# Fitting a minibinder to a helical site on OLC1v1035308C1

How can a small protein grip a surface where oily side chains lie among charged ones? Covering the former is favorable, but burying the latter without a polar partner is costly. That is the problem this largely helical site poses on OLC1v1035308C1, from Oldenlandia corymbosa var. corymbosa. All structures and binding effects here are model predictions, and experiments might show otherwise.

Target sequence: MLLKLSLVAIFFSLMAANRLQNASGDQALIDRVCARMPDPTACQMCIKEDPEHENEDEPGLGRASMVCCIGRILTINRDIYNMANSSRDGSIRDICTKCTVHFDDSLKNLRDALVFWGYDLFQNATDSVGIAHSYFLQCANIIVGLPSPNPYIEALDTLEILLVNSEAMLSLL

Starting 78-residue binder: MKYYAYNLHGALVLVRDGIIILLVPFDEDALAEEIFRAIAKEKGLDVDDDLDDKVIQIEIDEETFNEAYNKLRKRGFR

This is the structural model for those sequences.
Amino acid sequence: MLLKLSLVAIFFSLMAANRLQNASGDQALIDRVCARMPDPTACQMCIKEDPEHENEDEPGLGRASMVCCIGRILTINRDIYNMANSSRDGSIRDICTKCTVHFDDSLKNLRDALVFWGYDLFQNATDSVGIAHSYFLQCANIIVGLPSPNPYIEALDTLEILLVNSEAMLSLL
Amino acid sequence: MKYYAYNLHGALVLVRDGIIILLVPFDEDALAEEIFRAIAKEKGLDVDDDLDDKVIQIEIDEETFNEAYNKLRKRGFR
């Protein structure tokens, strides 16, 4: 009897501390989730771009990771589109035009992932992020054909890390 | 500071300085579609009835951004 009461009191204290930590210590949740990601630093960077993400639960952080990827693709795709329209080099125009099509397909699949996420269909959301990653790779594999210095390499490397992190995060929900 | 509204395959996306501040699929709230179409009309853009197949970017001013954001945020969207 006394041993069971002590264990119950300890268990309730641990549950109360965990609930309080999640409610008031959202950085601790972000630290725990990001520590499980292939790239914890990129995970932290992505989530912290919007301070409102500090109030998210684990599924909400999964959503934030997808939104982060979308924002990066929108920015990169705009820059590639502008290069396609301003270049006098037909090879550069062809590479950039093909990449913008691939990035649009990537965006479509990330948008689908958000819909699946909204229905708590986390495996479907994970699969859609994986498909978005594969369309991203189709652009990444051809964009390396741009002449040096290639202005997109660092941004594309970062975006792949964020896509891999997002897929991993959703897979643990 | 630069502000954008997107149609992202049938979702309203509000962007400030390259960061998504709000993303609402039209399926979740038809007000998001109304807002995007109103912005497009104000900018003189003739958008098709079918937004599901398109990515459309519109640069907007801060007032337009805040109005759209506040309307949807009051409804609990993020």

Each candidate mutates the reference, the best binder so far, and is compared with it.

## p.Ile20Leu

Does branching matter at binder Ile20, a strand residue lying against the target's Val67, Ile70 and Gly71? With leucine, predicted binding is essentially unchanged, and the reference stays. Leucine meets the same three residues, so the isomers appear interchangeable here.

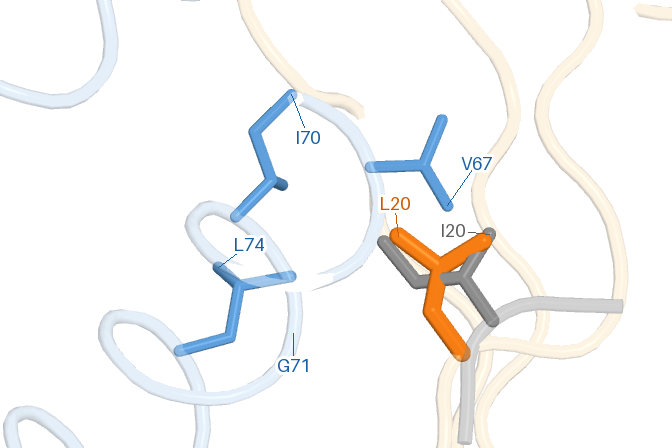
Around p.Ile20Leu are target Val67, Ile70, Gly71 and Leu74, with the old side chain gray, the new one orange and target residues blue. Here and below, any dashes link polar atoms that lie close in one sampled model; the description keeps to bonds found in a majority of the models.

## p.Ile21Tyr

What can tyrosine do at binder Ile21, which has no lasting target contact? It is predicted to boost binding and is carried forward. Tyr21 only grazes target Glu49 and Asp50, while binder Arg73 settles against target Glu52. The benefit may be indirect.

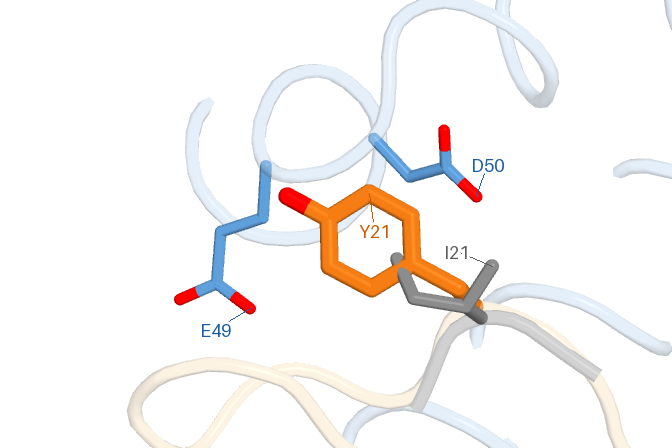
The mutation p.Ile21Tyr is shown with target Glu49 and Asp50.

## p.Leu8Ile

Can isoleucine replace binder Leu8, on the first strand against target Ile70 and Leu107? Predicted binding is reduced. Ile8 keeps Leu107 but trades Ile70 for target Leu74, suggesting that shape matters here as well as oiliness.

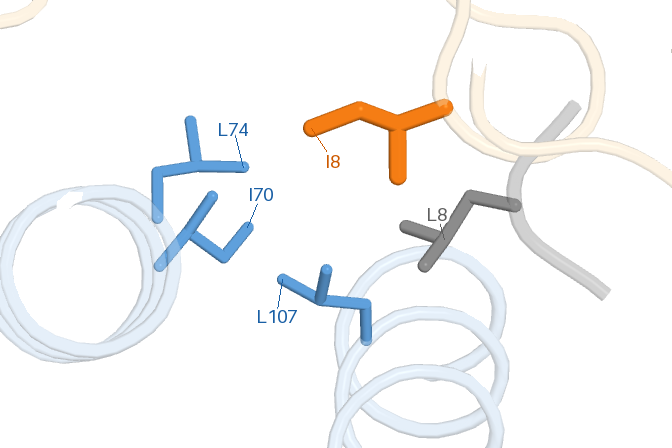
Target Ile70, Leu74 and Leu107 surround p.Leu8Ile.

## p.Ala11Val

Binder Ala11, on the second strand, just brushes target Arg111, so what does valine change? Predicted binding is about the same, and alanine stays. Valine fits more closely against Arg111, but binder Leu23 loses its backbone hydrogen bond to target Arg63, perhaps cancelling the gain.

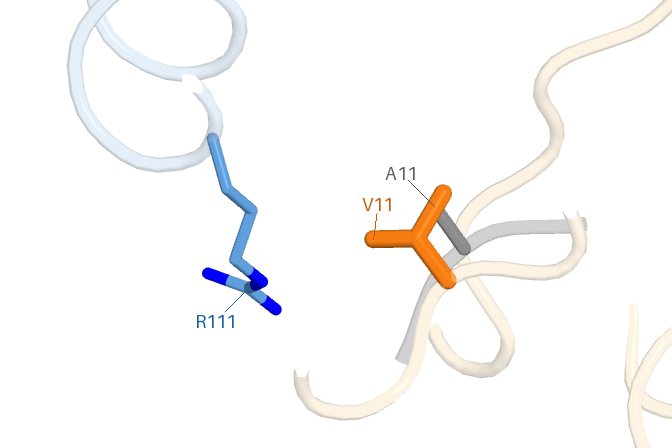
Here p.Ala11Val appears beside target Arg111.

## p.His9Lys

The binder's loop residue His9 hydrogen-bonds to target Asp104, touches Lys108 and makes a backbone hydrogen bond to Arg111. How does lysine fare? The candidate is predicted to bind far more weakly, and no reliable bound arrangement emerges. Lysine could pair with Asp104, but it probably suffers from the two positive neighbors and the loss of a flat ring.

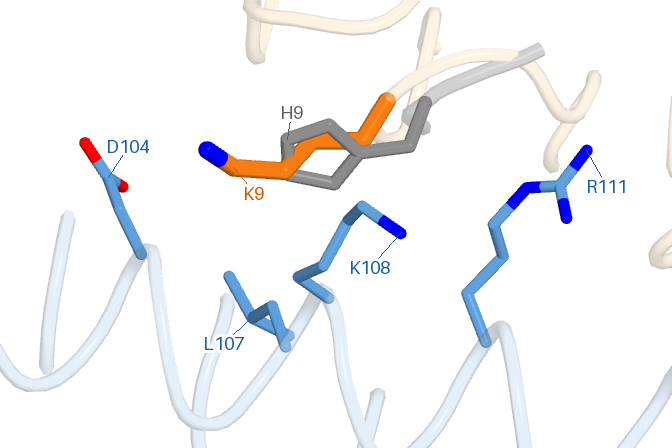
Target Asp104, Leu107, Lys108 and Arg111 frame p.His9Lys.

## p.Ile19Ala

Binder Ile19 rests against target Glu49 from the third strand; what happens with alanine? Predicted binding is reduced. That contact disappears, and binder Arg73 fits less closely against target Glu52. A methyl group seems too small to support this edge.

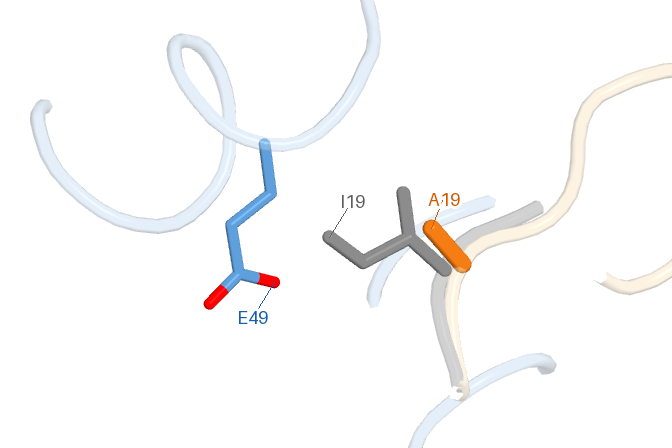
The view shows p.Ile19Ala with target Glu49.

## p.Ile20Val

What if binder Ile20, against target Val67, Ile70 and Gly71, loses one carbon? Predicted binding is greatly improved, making this the reference. Val20 touches only Val67, while binder Leu8 gains a backbone hydrogen bond to target Arg111. Isoleucine and leucine may both be slightly too bulky for the binder to seat fully.

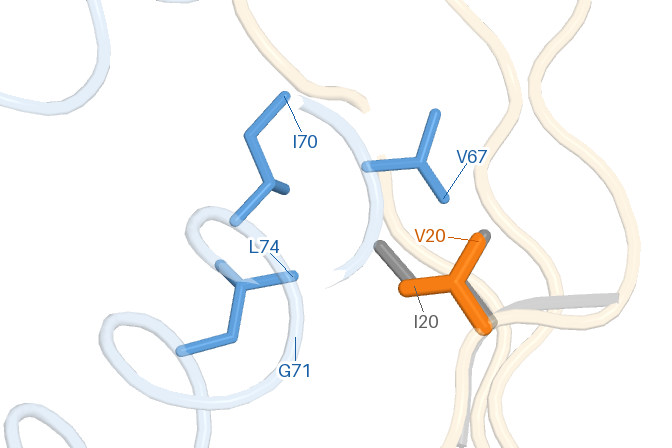
Target Val67, Ile70, Gly71 and Leu74 lie around p.Ile20Val.

## p.Ile19Lys

Binder Ile19 touches the acidic target Glu49, so how would a positive charge do? Lysine is predicted to diminish binding. It reaches Glu49 but forms no salt bridge. Taken with alanine, this suggests that the position prefers substantial nonpolar bulk.

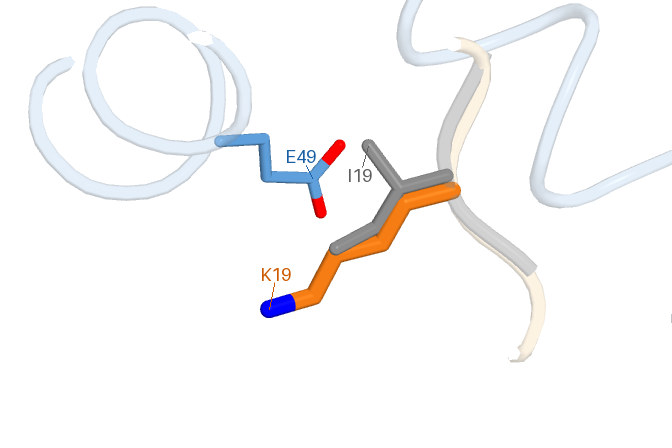
Target Glu49 is drawn beside p.Ile19Lys.

## p.Tyr4Ala, p.Asp52Glu and p.Arg73Leu

Binder Tyr4 hydrogen-bonds to target Arg78, binder Asp52 has no stable contact, and binder Arg73 forms a salt bridge with target Glu52. What comes of changing all three? Predicted binding is reduced. The binder's new Glu52 pairs with target Lys108 and Arg111, but Ala4 and Leu73 lose touch with the target. The losses plausibly outweigh the new bridges, though no single mutation can be blamed.

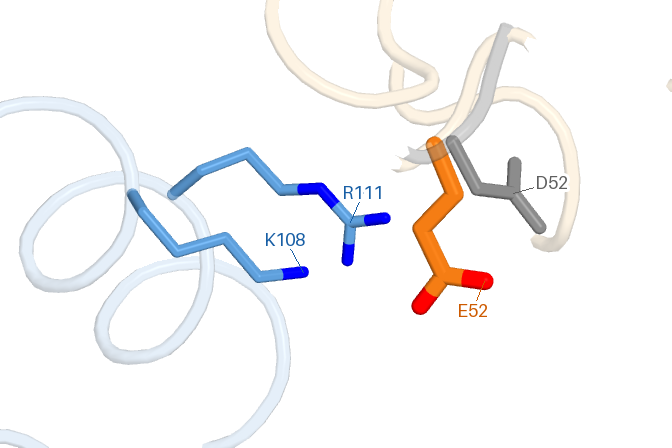
Binder p.Asp52Glu is shown with target Lys108 and Arg111.

## p.Gly10Phe, p.Tyr69Glu and p.Arg73Met

Binder Gly10 makes a backbone hydrogen bond to target Arg111, while on the binder's second helix Tyr69 skims target Glu52 and Arg73 pairs with it. How does this trio fare? Predicted binding is sharply reduced, and the binder cannot be placed with confidence. Phenylalanine may strain the loop, and the helix swaps attraction to target Glu52 for possible repulsion. These causes cannot be separated.

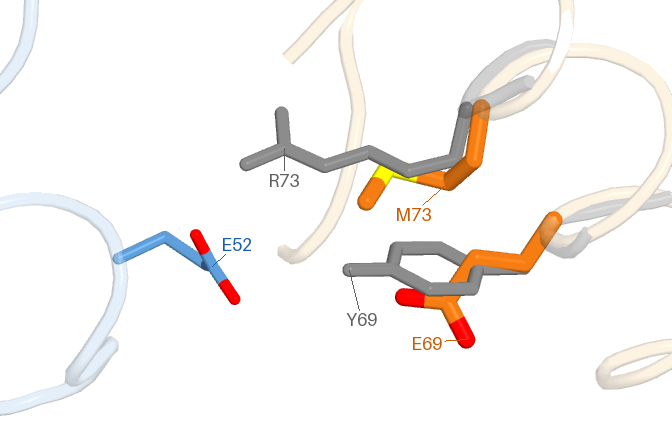
Laid onto the earlier design's pose, p.Arg73Met and p.Tyr69Glu appear with target Glu52.

## p.Lys74Glu

Does charge reversal matter at binder Lys74, a helix residue without lasting target contact? Predicted binding is virtually unchanged, so lysine remains. Glutamate also finds no partner, which probably explains the indifference.

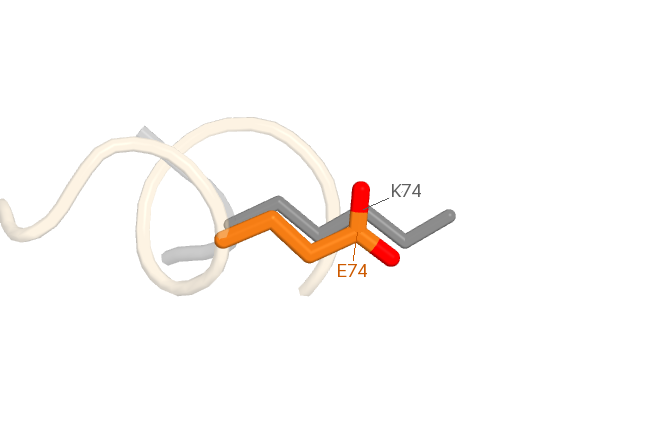
No target residue is near enough to draw beside p.Lys74Glu.

## p.Asp52Glu

What does glutamate do alone at the binder's unengaged loop residue Asp52? Predicted binding holds about level, and the reference stands. The salt bridges seen earlier do not form, so they apparently depended on the accompanying mutations, which are also the likelier source of that candidate's decline.

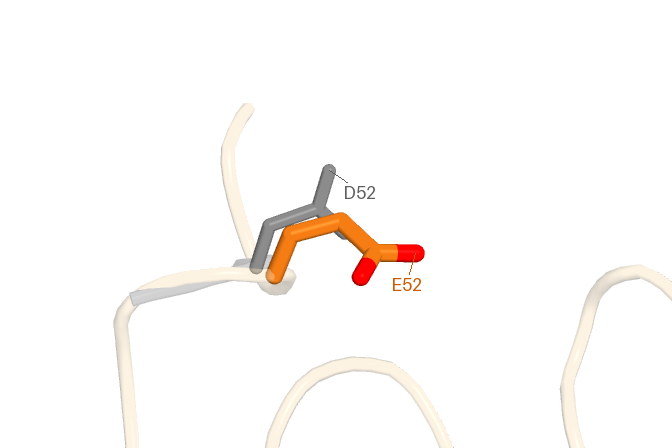
The close-up of p.Asp52Glu has no target residue within range.

## p.Lys2Ser, p.His9Tyr and p.Leu72Met

Binder Lys2 and Leu72 have no persistent target contacts, while His9 now touches target Lys108 and holds Arg111 through a backbone hydrogen bond. What do these mutations do together? The candidate is predicted to bind more tightly and becomes the reference.

Tyr9 keeps that bond, adds one to the backbone of target Asp104, and lies against Leu107, Lys108 and Arg111. Ser2 and Met72 stay unengaged. An uncharged ring suits the hydrocarbon stems of basic side chains, making tyrosine the likeliest contributor, although it is not tested alone.

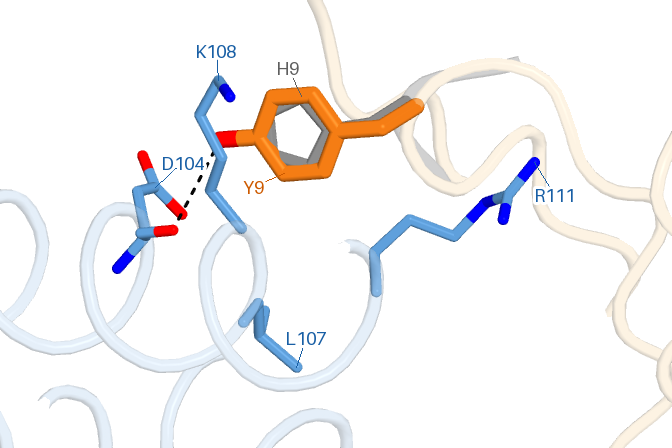
Target Asp104, Leu107, Lys108 and Arg111 surround p.His9Tyr.

## p.Leu8Glu, p.Ala11Phe and p.Val55Lys

Binder Leu8 contacts target Ile70, Leu107 and Arg111, binder Ala11 meets Arg111, and binder Val55 grazes target Leu74. What follows from adding two charges and a ring? Predicted binding is much reduced.

Phe11 still meets Arg111, and Glu8 and Lys55 form salt bridges with target Arg111 and Asp104, respectively. Yet position 8 leaves Ile70 and Leu107, and binder Tyr9 loses much of its hold. Disrupting this nonpolar center probably costs more than the bridges repay.

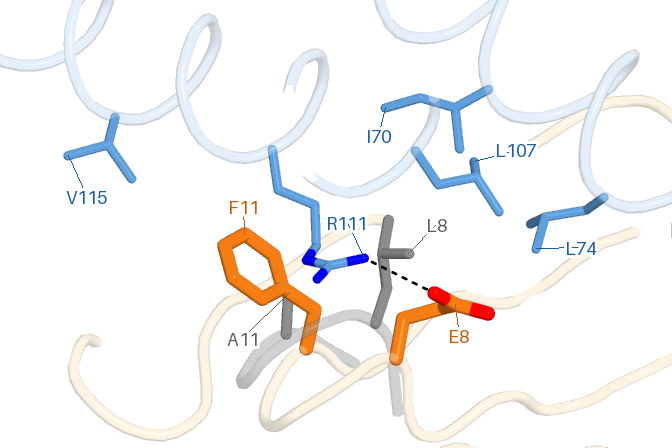
Both p.Leu8Glu and p.Ala11Phe are drawn with target Ile70, Leu74, Leu107, Arg111 and Val115.

## p.Leu23Glu, p.Gln57Val and p.Tyr69His

Binder Leu23 touches target Leu114 and makes a backbone hydrogen bond to Arg63. Binder Gln57 leans on target Arg78, and binder Tyr69 brushes target Pro51. How do their replacements fare? Together they are predicted to diminish binding.

Glu23 pairs with target Arg63 and Arg111, but its backbone bond goes, as does the one from binder Gly10 to Arg111. Val57 retains only a faint contact and His69 none that lasts. Again, new salt bridges seem not to cover the combined losses.

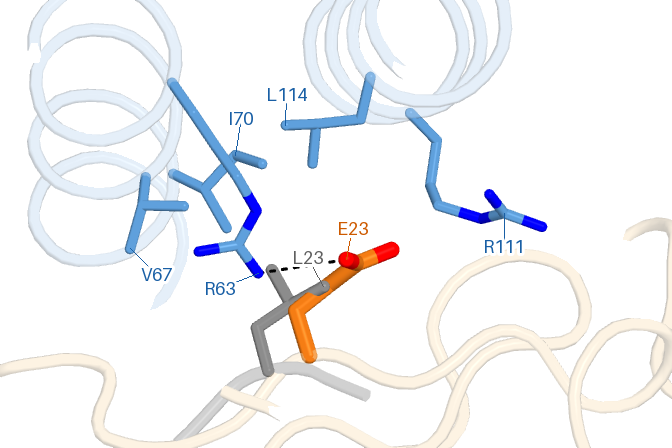
Target Arg63, Val67, Ile70, Arg111 and Leu114 flank p.Leu23Glu.

## p.Leu8Gln

Can a neutral polar residue stand in for binder Leu8 against target Ile70, Leu107 and Arg111? This candidate is predicted to bind more weakly. Gln8 keeps Ile70 and Leu107 and hydrogen-bonds to the latter's backbone, but loses Arg111. Binder Tyr4 and Tyr6 also lose their hydrogen bonds to target Arg78. Leucine's shape and oiliness both appear to count.

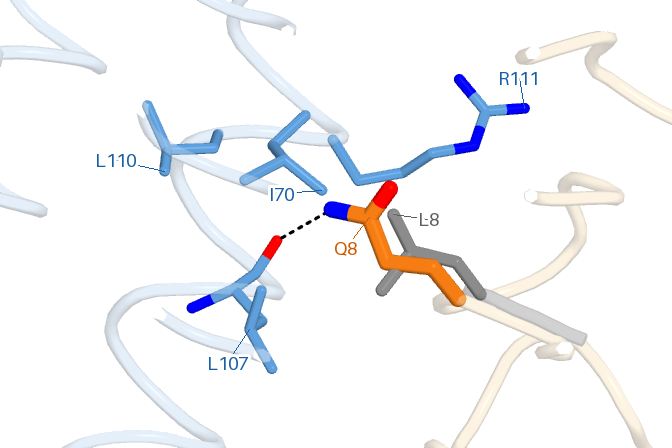
The mutation p.Leu8Gln sits among target Ile70, Leu107, Leu110 and Arg111.

## What the target wants

The best design carries p.Lys2Ser, p.His9Tyr, p.Ile20Val, p.Ile21Tyr and p.Leu72Met, and is predicted to bind far more tightly than the starting binder.

Final sequence: MSYYAYNLYGALVLVRDGIVYLLVPFDEDALAEEIFRAIAKEKGLDVDDDLDDKVIQIEIDEETFNEAYNKMRKRGFR

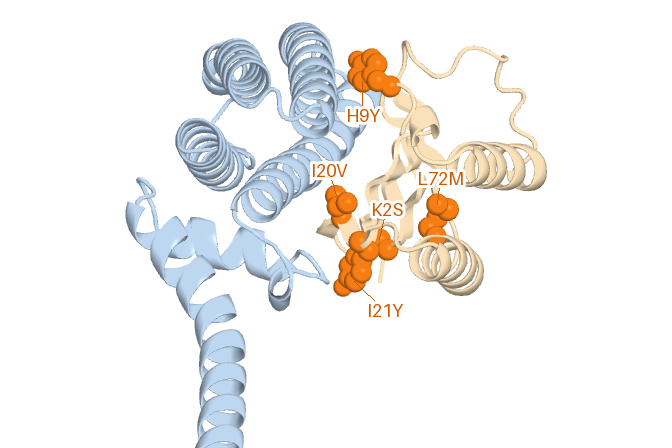
The final complex shows the target in pale blue, the binder in pale orange and side chains differing from the start as orange spheres.

At the center, the predictions favor binder Leu8 against target Ile70 and Leu107, a ring such as tyrosine at binder position 9, and backbone hydrogen bonds from positions 8 to 10 to target Arg111. On the binder's third strand, they favor nonpolar bulk at 19, compact valine at 20 and tyrosine at 21.

Around the rim, binder Tyr4 and Tyr6 hydrogen-bond to target Arg78, binder Leu23 holds target Arg63 and Leu114, and binder Arg73 and Arg78 pair with target Glu52 and Glu56, respectively. These look worth preserving, though none is tested alone.

The predictions disfavor lysine at binder positions 9 and 19, alanine at 19, isoleucine or polar residues at 8, and salt bridges gained at the expense of close nonpolar fit or existing hydrogen bonds.